# Predicted effects of edits to a nanobody against a Bacteroidota peroxiredoxin

Target, a peroxiredoxin from Bacteroidota: MAKLTIGLSSGSIDKLTGAGVMMTGAAADDYEIEVYVLLTAARAFIKGNETLTDSVVEYPAHREYMIDKLNELNTPSWYEFFEQAKEFTDVKIYICSLAGKLWGGEKKEDFVDIVDGLCGIGQYLDAANEADLHINI

Starting nanobody, numbered sequentially along the chain: EVQLLESGGGEVQPGGSLRLSCAASGFTFGLRTMSWYRQAPGKQREWVSVISYQGYTKYAESVKGRFTISRDNAKNTLYLQMSSLRAEDTAVYYCAKSQWENGERRVYWGQGTLVTVKP

Backbone model:
């Protein structure tokens, strides 16, 4: 089974939705998936923050437009994408410890329930080196 | 409230076919991954098939090539087309969805529909 490693560098809904699309596509091609949540991305994974829609990276003046359009297209939220990928294939989601602490998360229980654990950067780098496909988004 | 209602079970001869349906309500069906499970008498419930919201599918090895999972998002309905049925396919078949809620993975089950393949 092929392995995809994803480094998440942004907690903005445009980036997280894109990661969700990649995960569901990789799941269809029988990838195991490991997701590493880095620094600013960790904000979205703090328990309760998965519903925030306050940030997009590209074209921030178009935030409301993008949200309205995704709803019109019946697109799952980024969190729903991640949940469904975990139901469909083997997905592990890790929070970098420094990233978690930046946003007030110190233990797995401080994060949304789809989080599997905390990690150091060494674990991410090892996973990326062993992956058949590595994407940073 | 999530509700899943299976139908289409019955008795069939070996080699026969059946189509199971699952009517879903209480959630946005078109945005959710859906699964079929089955439970033979005296055995644990086992996974049969899964379909993503985009229509990607996976099957247990024991049913691959004989069963086809599908969905109709306009009707909020999940299907399982079963063909080349065998005695070992005799089981109660369950429609299922899961999601993470309030710190726990929660699985929603239907009541099940019985499929009996005569020896």
């Amino acid at each position: 089974m092929a392995k995809l490693t994803i480094g998440l560098s942004s907690g903005s809904i445009d980036k997280l939705t894109g990661a969700g699309v990649m995960m569901t596509g990789a799941a269809a091609d029988d990838y195991e998936i490991e997701v590493y949540v880095l620094l600013t991305a960790a904000r979205a994974f703090i328990k309760g923050n998965e519903t925030l829609t306050d940030s997009v990276v590209e074209y921030p003046a178009h935030r409301e437009y993008m949200i309205d359009k995704l709803n019109e297209l019946n697109t799952p939220s980024w969190y729903e994408f991640f949940e469904q990928a975990k139901e469909f294939t083997d997905v592990k989601i890790y929070i970098c410890s420094l990233a978690g602490k930046l946003w007030g998360g110190e233990k797995k229980e401080d994060f949304v329930d789809i989080v599997d654990g905390l990690c150091g950067i060494g674990q991410y780098l090892d996973a990326a080196n062993e992956a058949d496909l590595h994407i940073n988004i | 409230e999530v509700q899943l209602l299976e139908s289409g079970g019955g008795e069939v001869q070996p080699g026969g076919s059946l189509r199971l349906s699952c009517a879903a309500s209480g959630f946005t069906f078109g945005l959710r991954t859906m699964s079929w499970y089955r439970q033979a008498p005296g055995k644990q419930r086992e996974w049969v098939s899964v379909i993503s919201y985009q229509g990607y599918t996976k099957y247990a090895e024991s049913v691959k090539g004989r069963f086809t999972i599908s969905r109709d998002n306009a009707k909020n309905t999940l299907y399982l087309q079963m063909s080349s049925l065998r005695a070992e396919d005799t089981a109660v078949y369950y429609c299922a969805k899961s999601q993470w809620e309030n710190g726990e993975r929660r699985v929603y089950w239907g009541q099940g529909t019985l499929v009996t393949v005569k020896p």

All structures and binding effects described here are computed predictions, not experimental measurements.

## Trial 1: Q54L/Y56E/E104R

In the binder's CDR2, Q54 hydrogen-bonds to target T24, and Y56 rests against target T24 and A28. E104 in CDR3 has no steady contact. Q54L/Y56E/E104R is expected to lower affinity, so the starting design remains the current lead. The variant cannot be placed reliably on the target, and the effects of the three edits cannot be separated.

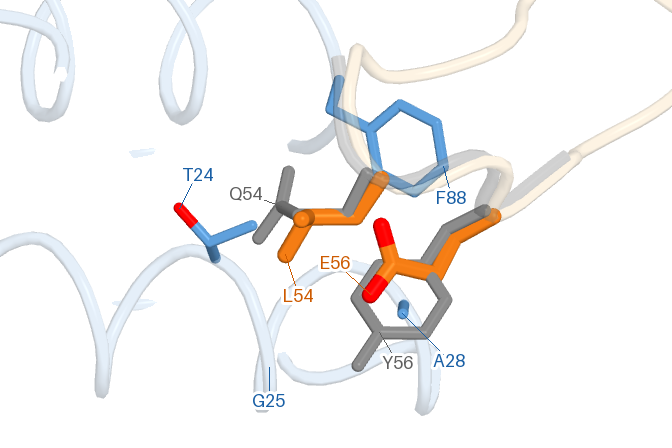
Y56E and Q54L near target T24, G25, A28 and F88, with old side chains gray, new ones orange and target residues blue. The close-ups each come from a single predicted structure, whose polar contacts are dashed; only those that persist from model to model count as bonds in the text.

## Trial 2: Q54Y

This edit replaces only the glutamine bonded to target T24, introducing an aromatic ring. The model predicts that Q54Y lowers affinity, and the edit is dropped. No dependable pose emerges, but a bulkier, more hydrophobic side chain may suit this spot less well than a compact polar one.

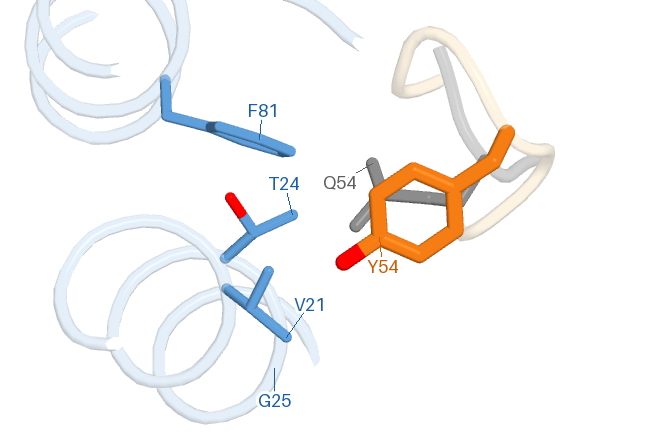
Q54Y beside target V21, T24, G25 and F81.

## Trial 3: T33A/N102G

T33 in CDR1 lies against target Q84 and E87, with a backbone hydrogen bond to Q84. N102 in CDR3 grazes target D113. The T33A/N102G variant is predicted to bind more tightly and becomes the current lead.

A33 contacts target Q84, E87 and F88 and has a backbone hydrogen bond to E87. G102 gains a backbone bond to target D113, while binder L31 loses its bond to Q84. Smaller residues may let both loops settle closer, although neither edit is tested alone.

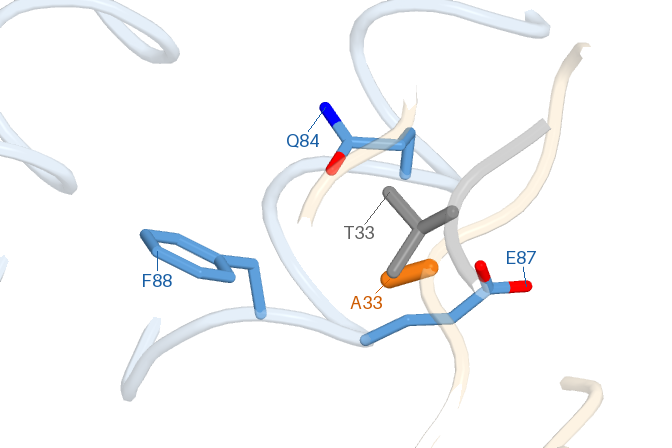
T33A beside target Q84, E87 and F88.

## Trial 4: R32Y/A33R/W100R

Binder R32 forms salt bridges with target E83 and E87, and A33 sits against the same helix. W100 in CDR3 lies across target K86, D113 and I114. Under R32Y/A33R/W100R, predicted binding is far worse, and the current lead stands.

The complex is too uncertain to assign contacts. Lost salt bridges, crowding at position 33 and a positive charge near target K86 could all contribute.

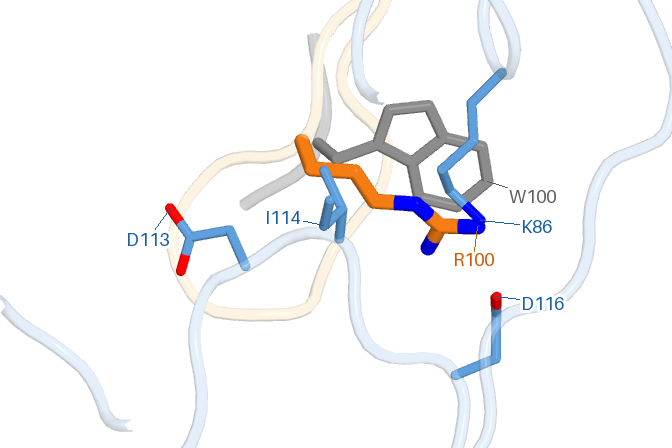
W100R, laid onto the earlier design's pose, with target K86, D113, I114 and D116.

## Trial 5: S52N/S98Y/W100D

Binder S52 contacts target F88, S98 lightly touches E87, and W100 covers K86, D113 and I114. Given S52N/S98Y/W100D, the binder is expected to bind the target worse, so the edits are discarded.

No reliable arrangement is found. The serine positions may lack room for larger residues, and aspartate would replace a broad ring with a negative charge near target D113.

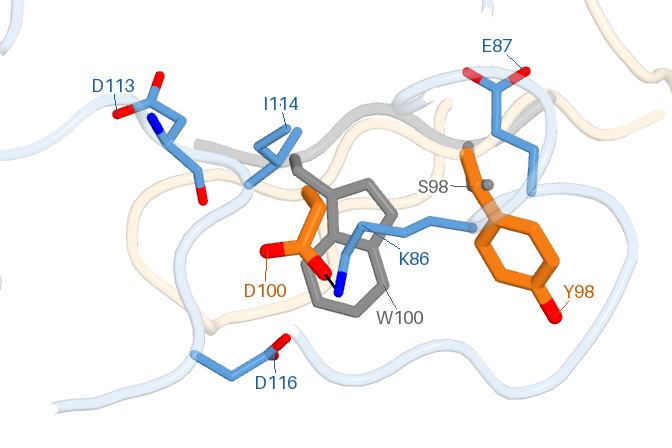
W100D and S98Y with target K86, E87, D113, I114 and D116.

## Trial 6: R32K/Y56I

Binder R32 pairs with target E83 and E87, while Y56 leans on target T24, A28 and F88. The modelled interaction with the R32K/Y56I variant is essentially unaffected, and the current lead is retained.

K32 bridges to target E80 and E83, and I56 only skims the tyrosine's former partners. Binder S98 gains a backbone hydrogen bond to target E87, while K58 loses its bond to target T89. These gains and losses appear to balance.

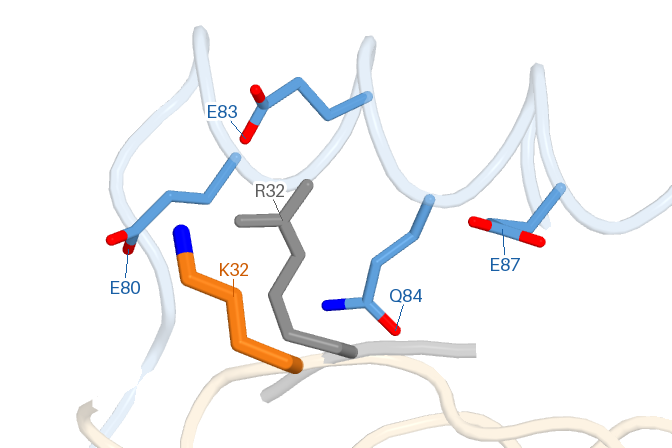
R32K among target E80, E83, Q84 and E87.

## Trial 7: L31T

L31 in CDR1 rests on P76 in a target loop. L31T is expected to leave affinity about the same and is not adopted here. T31 keeps the proline contact and adds a backbone hydrogen bond to target Q84, while binder K58 loses its bond to target T89. The proline contact apparently does not require a side chain as large as leucine.

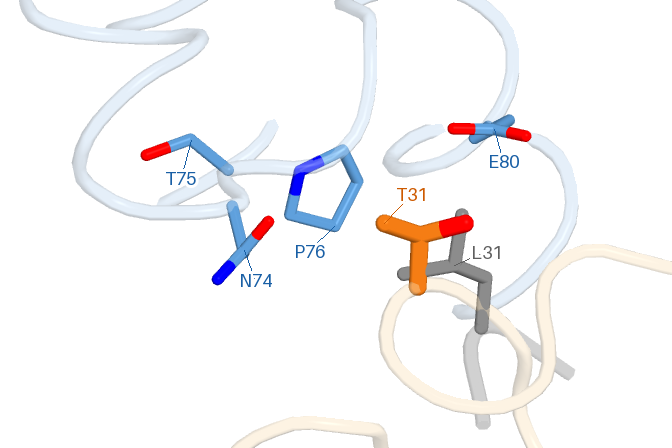
L31T beside target N74, T75, P76 and E80.

## Trial 8: L31T/R32K/Q99T

Binder L31 touches target P76, R32 bridges to E83 and E87, and Q99 in CDR3 has no stable partner. In the prediction, L31T/R32K/Q99T raises affinity, and the variant becomes the current lead.

T31 stays on target P76 and hydrogen-bonds to E80, which also forms a salt bridge with K32. T99 brushes target E83. Binder S52 and Q54 gain contacts with target Q84, and W100 with E87, although the K58 bond to target T89 is lost. Joint recognition of E80 by a hydroxyl and an amine may explain a gain that neither CDR1 edit shows in earlier trials, but Q99T could also contribute.

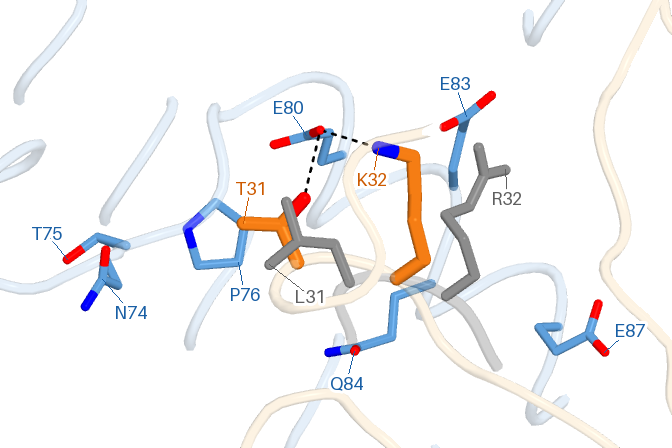
L31T and R32K with target N74, T75, P76, E80, E83, Q84 and E87.

## Trial 9: Y53W/Y56I

Y53 in CDR2 sits against target P76 and F81, with a backbone hydrogen bond to Q84. Y56 contacts target T24, A28 and F88. Y53W/Y56I is predicted to be about level with the current lead and is not carried forward.

W53 keeps the tyrosine's contacts and also reaches target T75. I56 makes only glancing contact, and binder Q54 loses its bond to target Q84, which may offset the added packing.

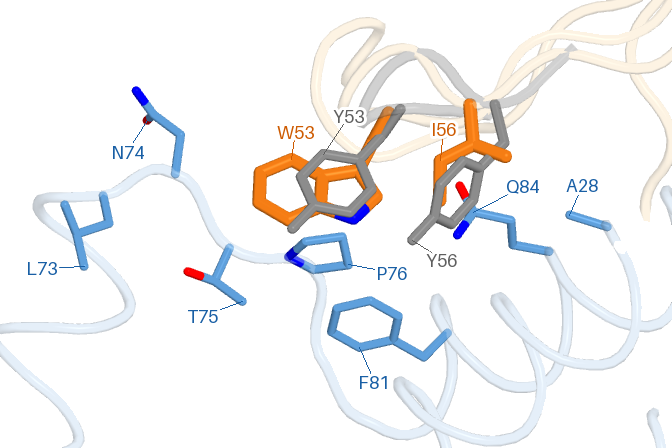
Y53W and Y56I with target A28, L73, N74, T75, P76, F81 and Q84.

## Trial 10: T31L/Y53D/W100R

Binder T31 hydrogen-bonds to target E80, Y53 covers P76 and F81, and W100 spans E83, K86, E87, D113 and I114. Under T31L/Y53D/W100R, computed binding is far worse, and the edits are rejected.

The variant has no trustworthy pose. Replacing two aromatic residues with charged ones plausibly removes much of the packing surface and makes the interface costlier to shield from water.

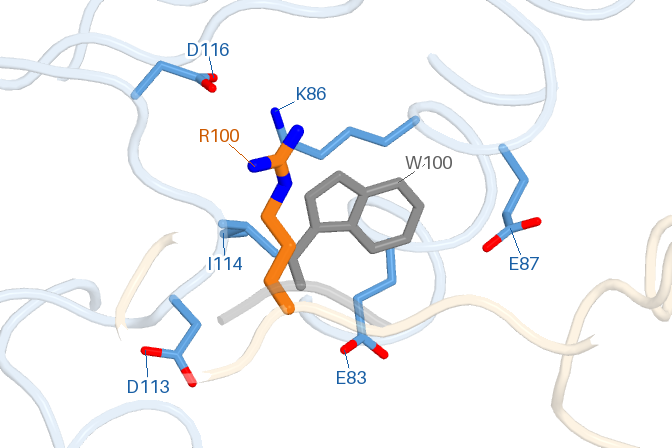
W100R with target E83, K86, E87, D113, I114 and D116.

## Trial 11: T31L/K32R/K58L

Binder T31 and K32 both engage target E80. K58 in CDR2 forms a salt bridge with target D30, lies along F88 and hydrogen-bonds to its backbone. With T31L/K32R/K58L, the binder is predicted to bind far worse, so the current lead is kept.

The new contacts cannot be resolved. Because L31 and R32 occur in earlier leads, suspicion falls on K58L, which cannot supply lysine's polar interactions, but the trial does not isolate it.

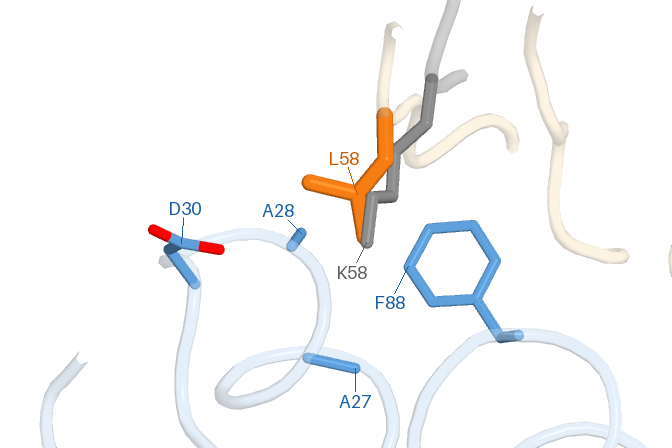
K58L beside target A27, A28, D30 and F88.

## Trial 12: K32R/Y53D/W100R

Binder K32 pairs with target E80, Y53 contacts P76 and F81, and W100 lies between the target's K86 helix and D113 loop. The predicted interaction with the K32R/Y53D/W100R variant suffers, and the edits are set aside.

R32 bridges to target E80 and E83. D53 keeps target P76 and hydrogen-bonds to Q84 but loses F81. R100 still touches target D113 and I114, yet brings its positive charge close to K86. That repulsion and the lost aromatic packing probably outweigh the added polar bonds.

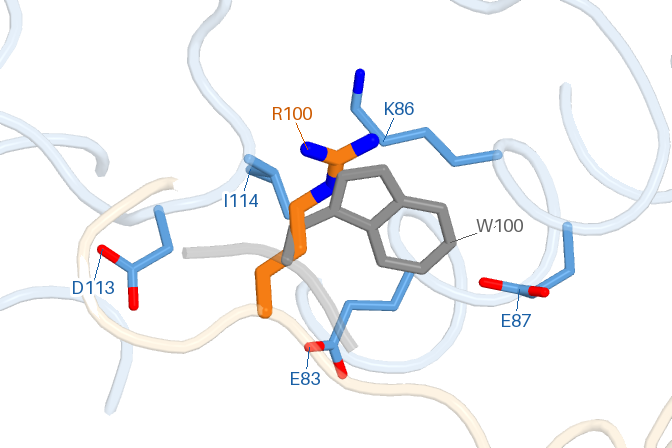
W100R with target E83, K86, E87, D113 and I114.

## Trial 13: A33S/Y53M/W100Y

Binder A33 fits against target Q84 and E87, Y53 against P76 and F81, and W100 against E83, K86, E87, D113 and I114. A33S/Y53M/W100Y is expected to lower affinity sharply, leaving the current lead in place.

S33 hydrogen-bonds to target Q84 and E87, but M53 retains only P76, and Y100 loses K86 and E87. Binder G102 also loses a backbone bond to target K108. This suggests that general hydrophobicity cannot replace ring size and shape at positions 53 and 100, although A33S may share the cost.

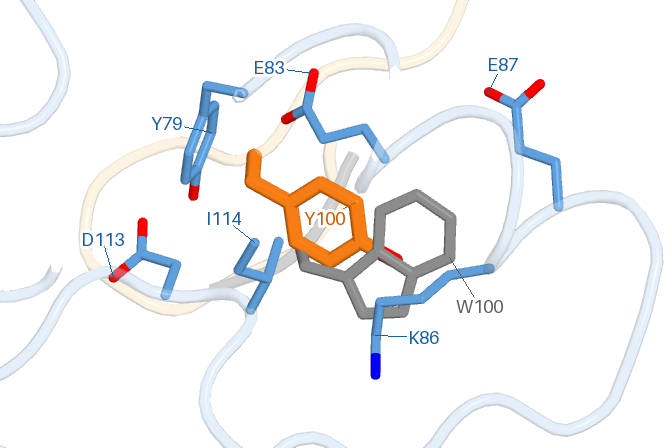
W100Y with target Y79, E83, K86, E87, D113 and I114.

## Trial 14: Y53W/Q54D/E101R

Binder Y53 rests on target P76 and F81, Q54 hydrogen-bonds to Q84, and E101 in CDR3 grazes D113. The model indicates that Y53W/Q54D/E101R raises affinity, making this variant the current lead.

W53 spreads over target N74, T75, P76, F81 and Q84 and keeps the backbone bond to Q84. D54 has no persistent contact, and R101 only brushes target D113. The broader ring is a plausible contributor, but Y53W brings no predicted gain alongside Y56I in trial 9, so the accompanying edits may matter.

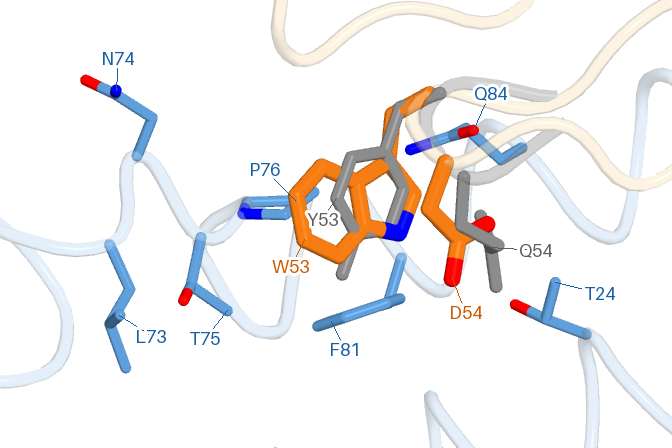
Y53W and Q54D with target T24, L73, N74, T75, P76, F81 and Q84.

## Trial 15: A33K/V50A/I51V

Binder A33 abuts target Q84 and E87. In CDR2, V50 presses against target F88, which I51 touches only lightly. The A33K/V50A/I51V variant is predicted to bind far more loosely than the current lead and is dropped.

No clear binding geometry results. Lysine may be too long for position 33 despite the nearby glutamate, and trimming V50 could leave a gap beside target F88.

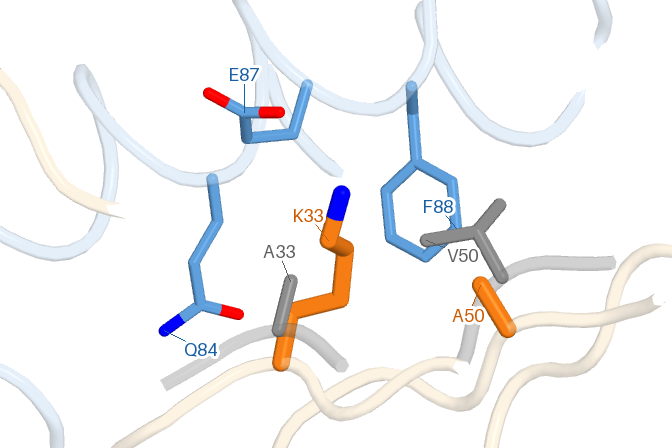
A33K and V50A with target Q84, E87 and F88.

## Trial 16: A33V/R101K/R105F

Binder A33 contacts target Q84 and E87, R101 skims D113, and R105 in CDR3 forms a salt bridge with E87. Under A33V/R101K/R105F, modelled binding is far worse, and the current lead is unchanged.

The pose is uncertain. Phenylalanine cannot maintain the salt bridge, and a branched valine may crowd the same part of the target helix.

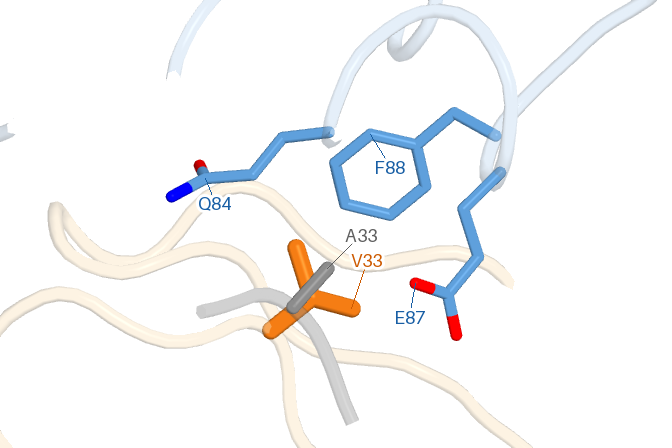
A33V beside target Q84, E87 and F88.

## Trial 17: S35G/R101K/R105N

Binder S35 in CDR1 hydrogen-bonds to target E87, R105 pairs with the same glutamate, and R101 lies at the edge of target D113. Given S35G/R101K/R105N, the binder is expected to bind much worse, so none of these edits is kept.

Again the binder cannot be positioned with confidence. Removing polar partners of target E87 is the likeliest cause. This trial and the previous one also share R101K, but that edit preserves charge at a marginal contact.

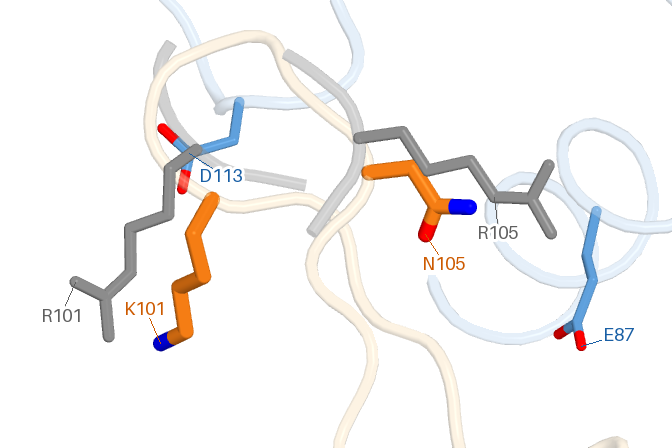
R101K and R105N with target E87 and D113.

## Trial 18: Y56I

In the current lead, binder Y56 rests on target A28. The predicted interaction with the Y56I variant benefits, and the edit is carried forward.

I56 makes only faint contact with target A28 and F88, so the contacts do not explain the gain. The same edit appears in the neutral trials 6 and 9, suggesting that its effect depends on the surrounding sequence.

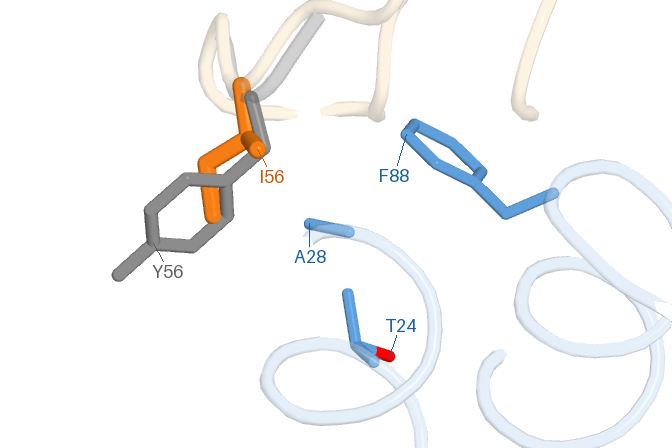
Y56I beside target T24, A28 and F88.

## Final design: L31T/R32K/T33A/Y53W/Q54D/Y56I/Q99T/E101R/N102G

The best design overall combines the edits of trials 3, 8, 14 and 18. It is predicted to bind far better than the starting nanobody, and its interface is modelled with confidence.

Final sequence: EVQLLESGGGEVQPGGSLRLSCAASGFTFGTKAMSWYRQAPGKQREWVSVISWDGITKYAESVKGRFTISRDNAKNTLYLQMSSLRAEDTAVYYCAKSTWRGGERRVYWGQGTLVTVKP

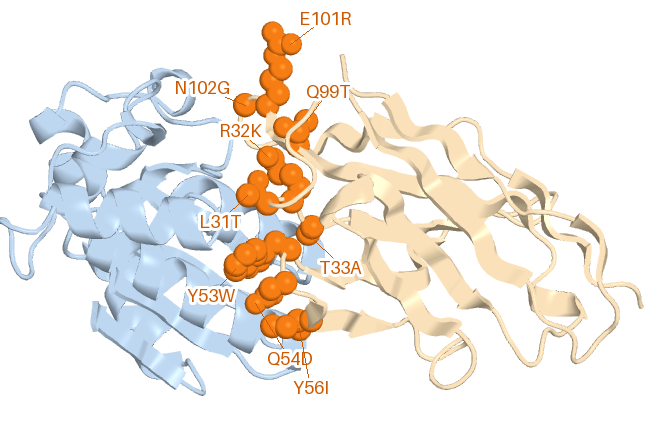
The final complex, with the target pale blue, the binder pale orange and side chains that differ from the start as orange spheres.

## What this target wants from a binder

The predictions favor polar and positive partners for the target's acidic helix. Binder T31 and K32 engage target E80, while S35, S98 and R105 surround target E87. Alanine suits binder position 33, where room against the helix appears limited. Binder V50, S52 and K58 enclose target F88, with the lysine also pairing with target D30.

Large aromatic side chains are favored on either side of this helix. Binder W53 covers target N74, T75, P76 and F81, and W100 covers target E83, K86, D113 and I114. Beside W100, binder G102 and G103 make backbone hydrogen bonds to target D113, and G102 also reaches target K108. Positions 54, 56, 99 and 101 make little direct contact in the final model, although edits there can still matter.

The predictions disfavor charged or smaller replacements for the aromatics at binder positions 53 and 100, bulk at 33, tyrosine at 54, and loss of the positive charge at 58 or 105. Apart from Q54Y, these cautions come from combined edits, so their assignment to individual positions remains an inference.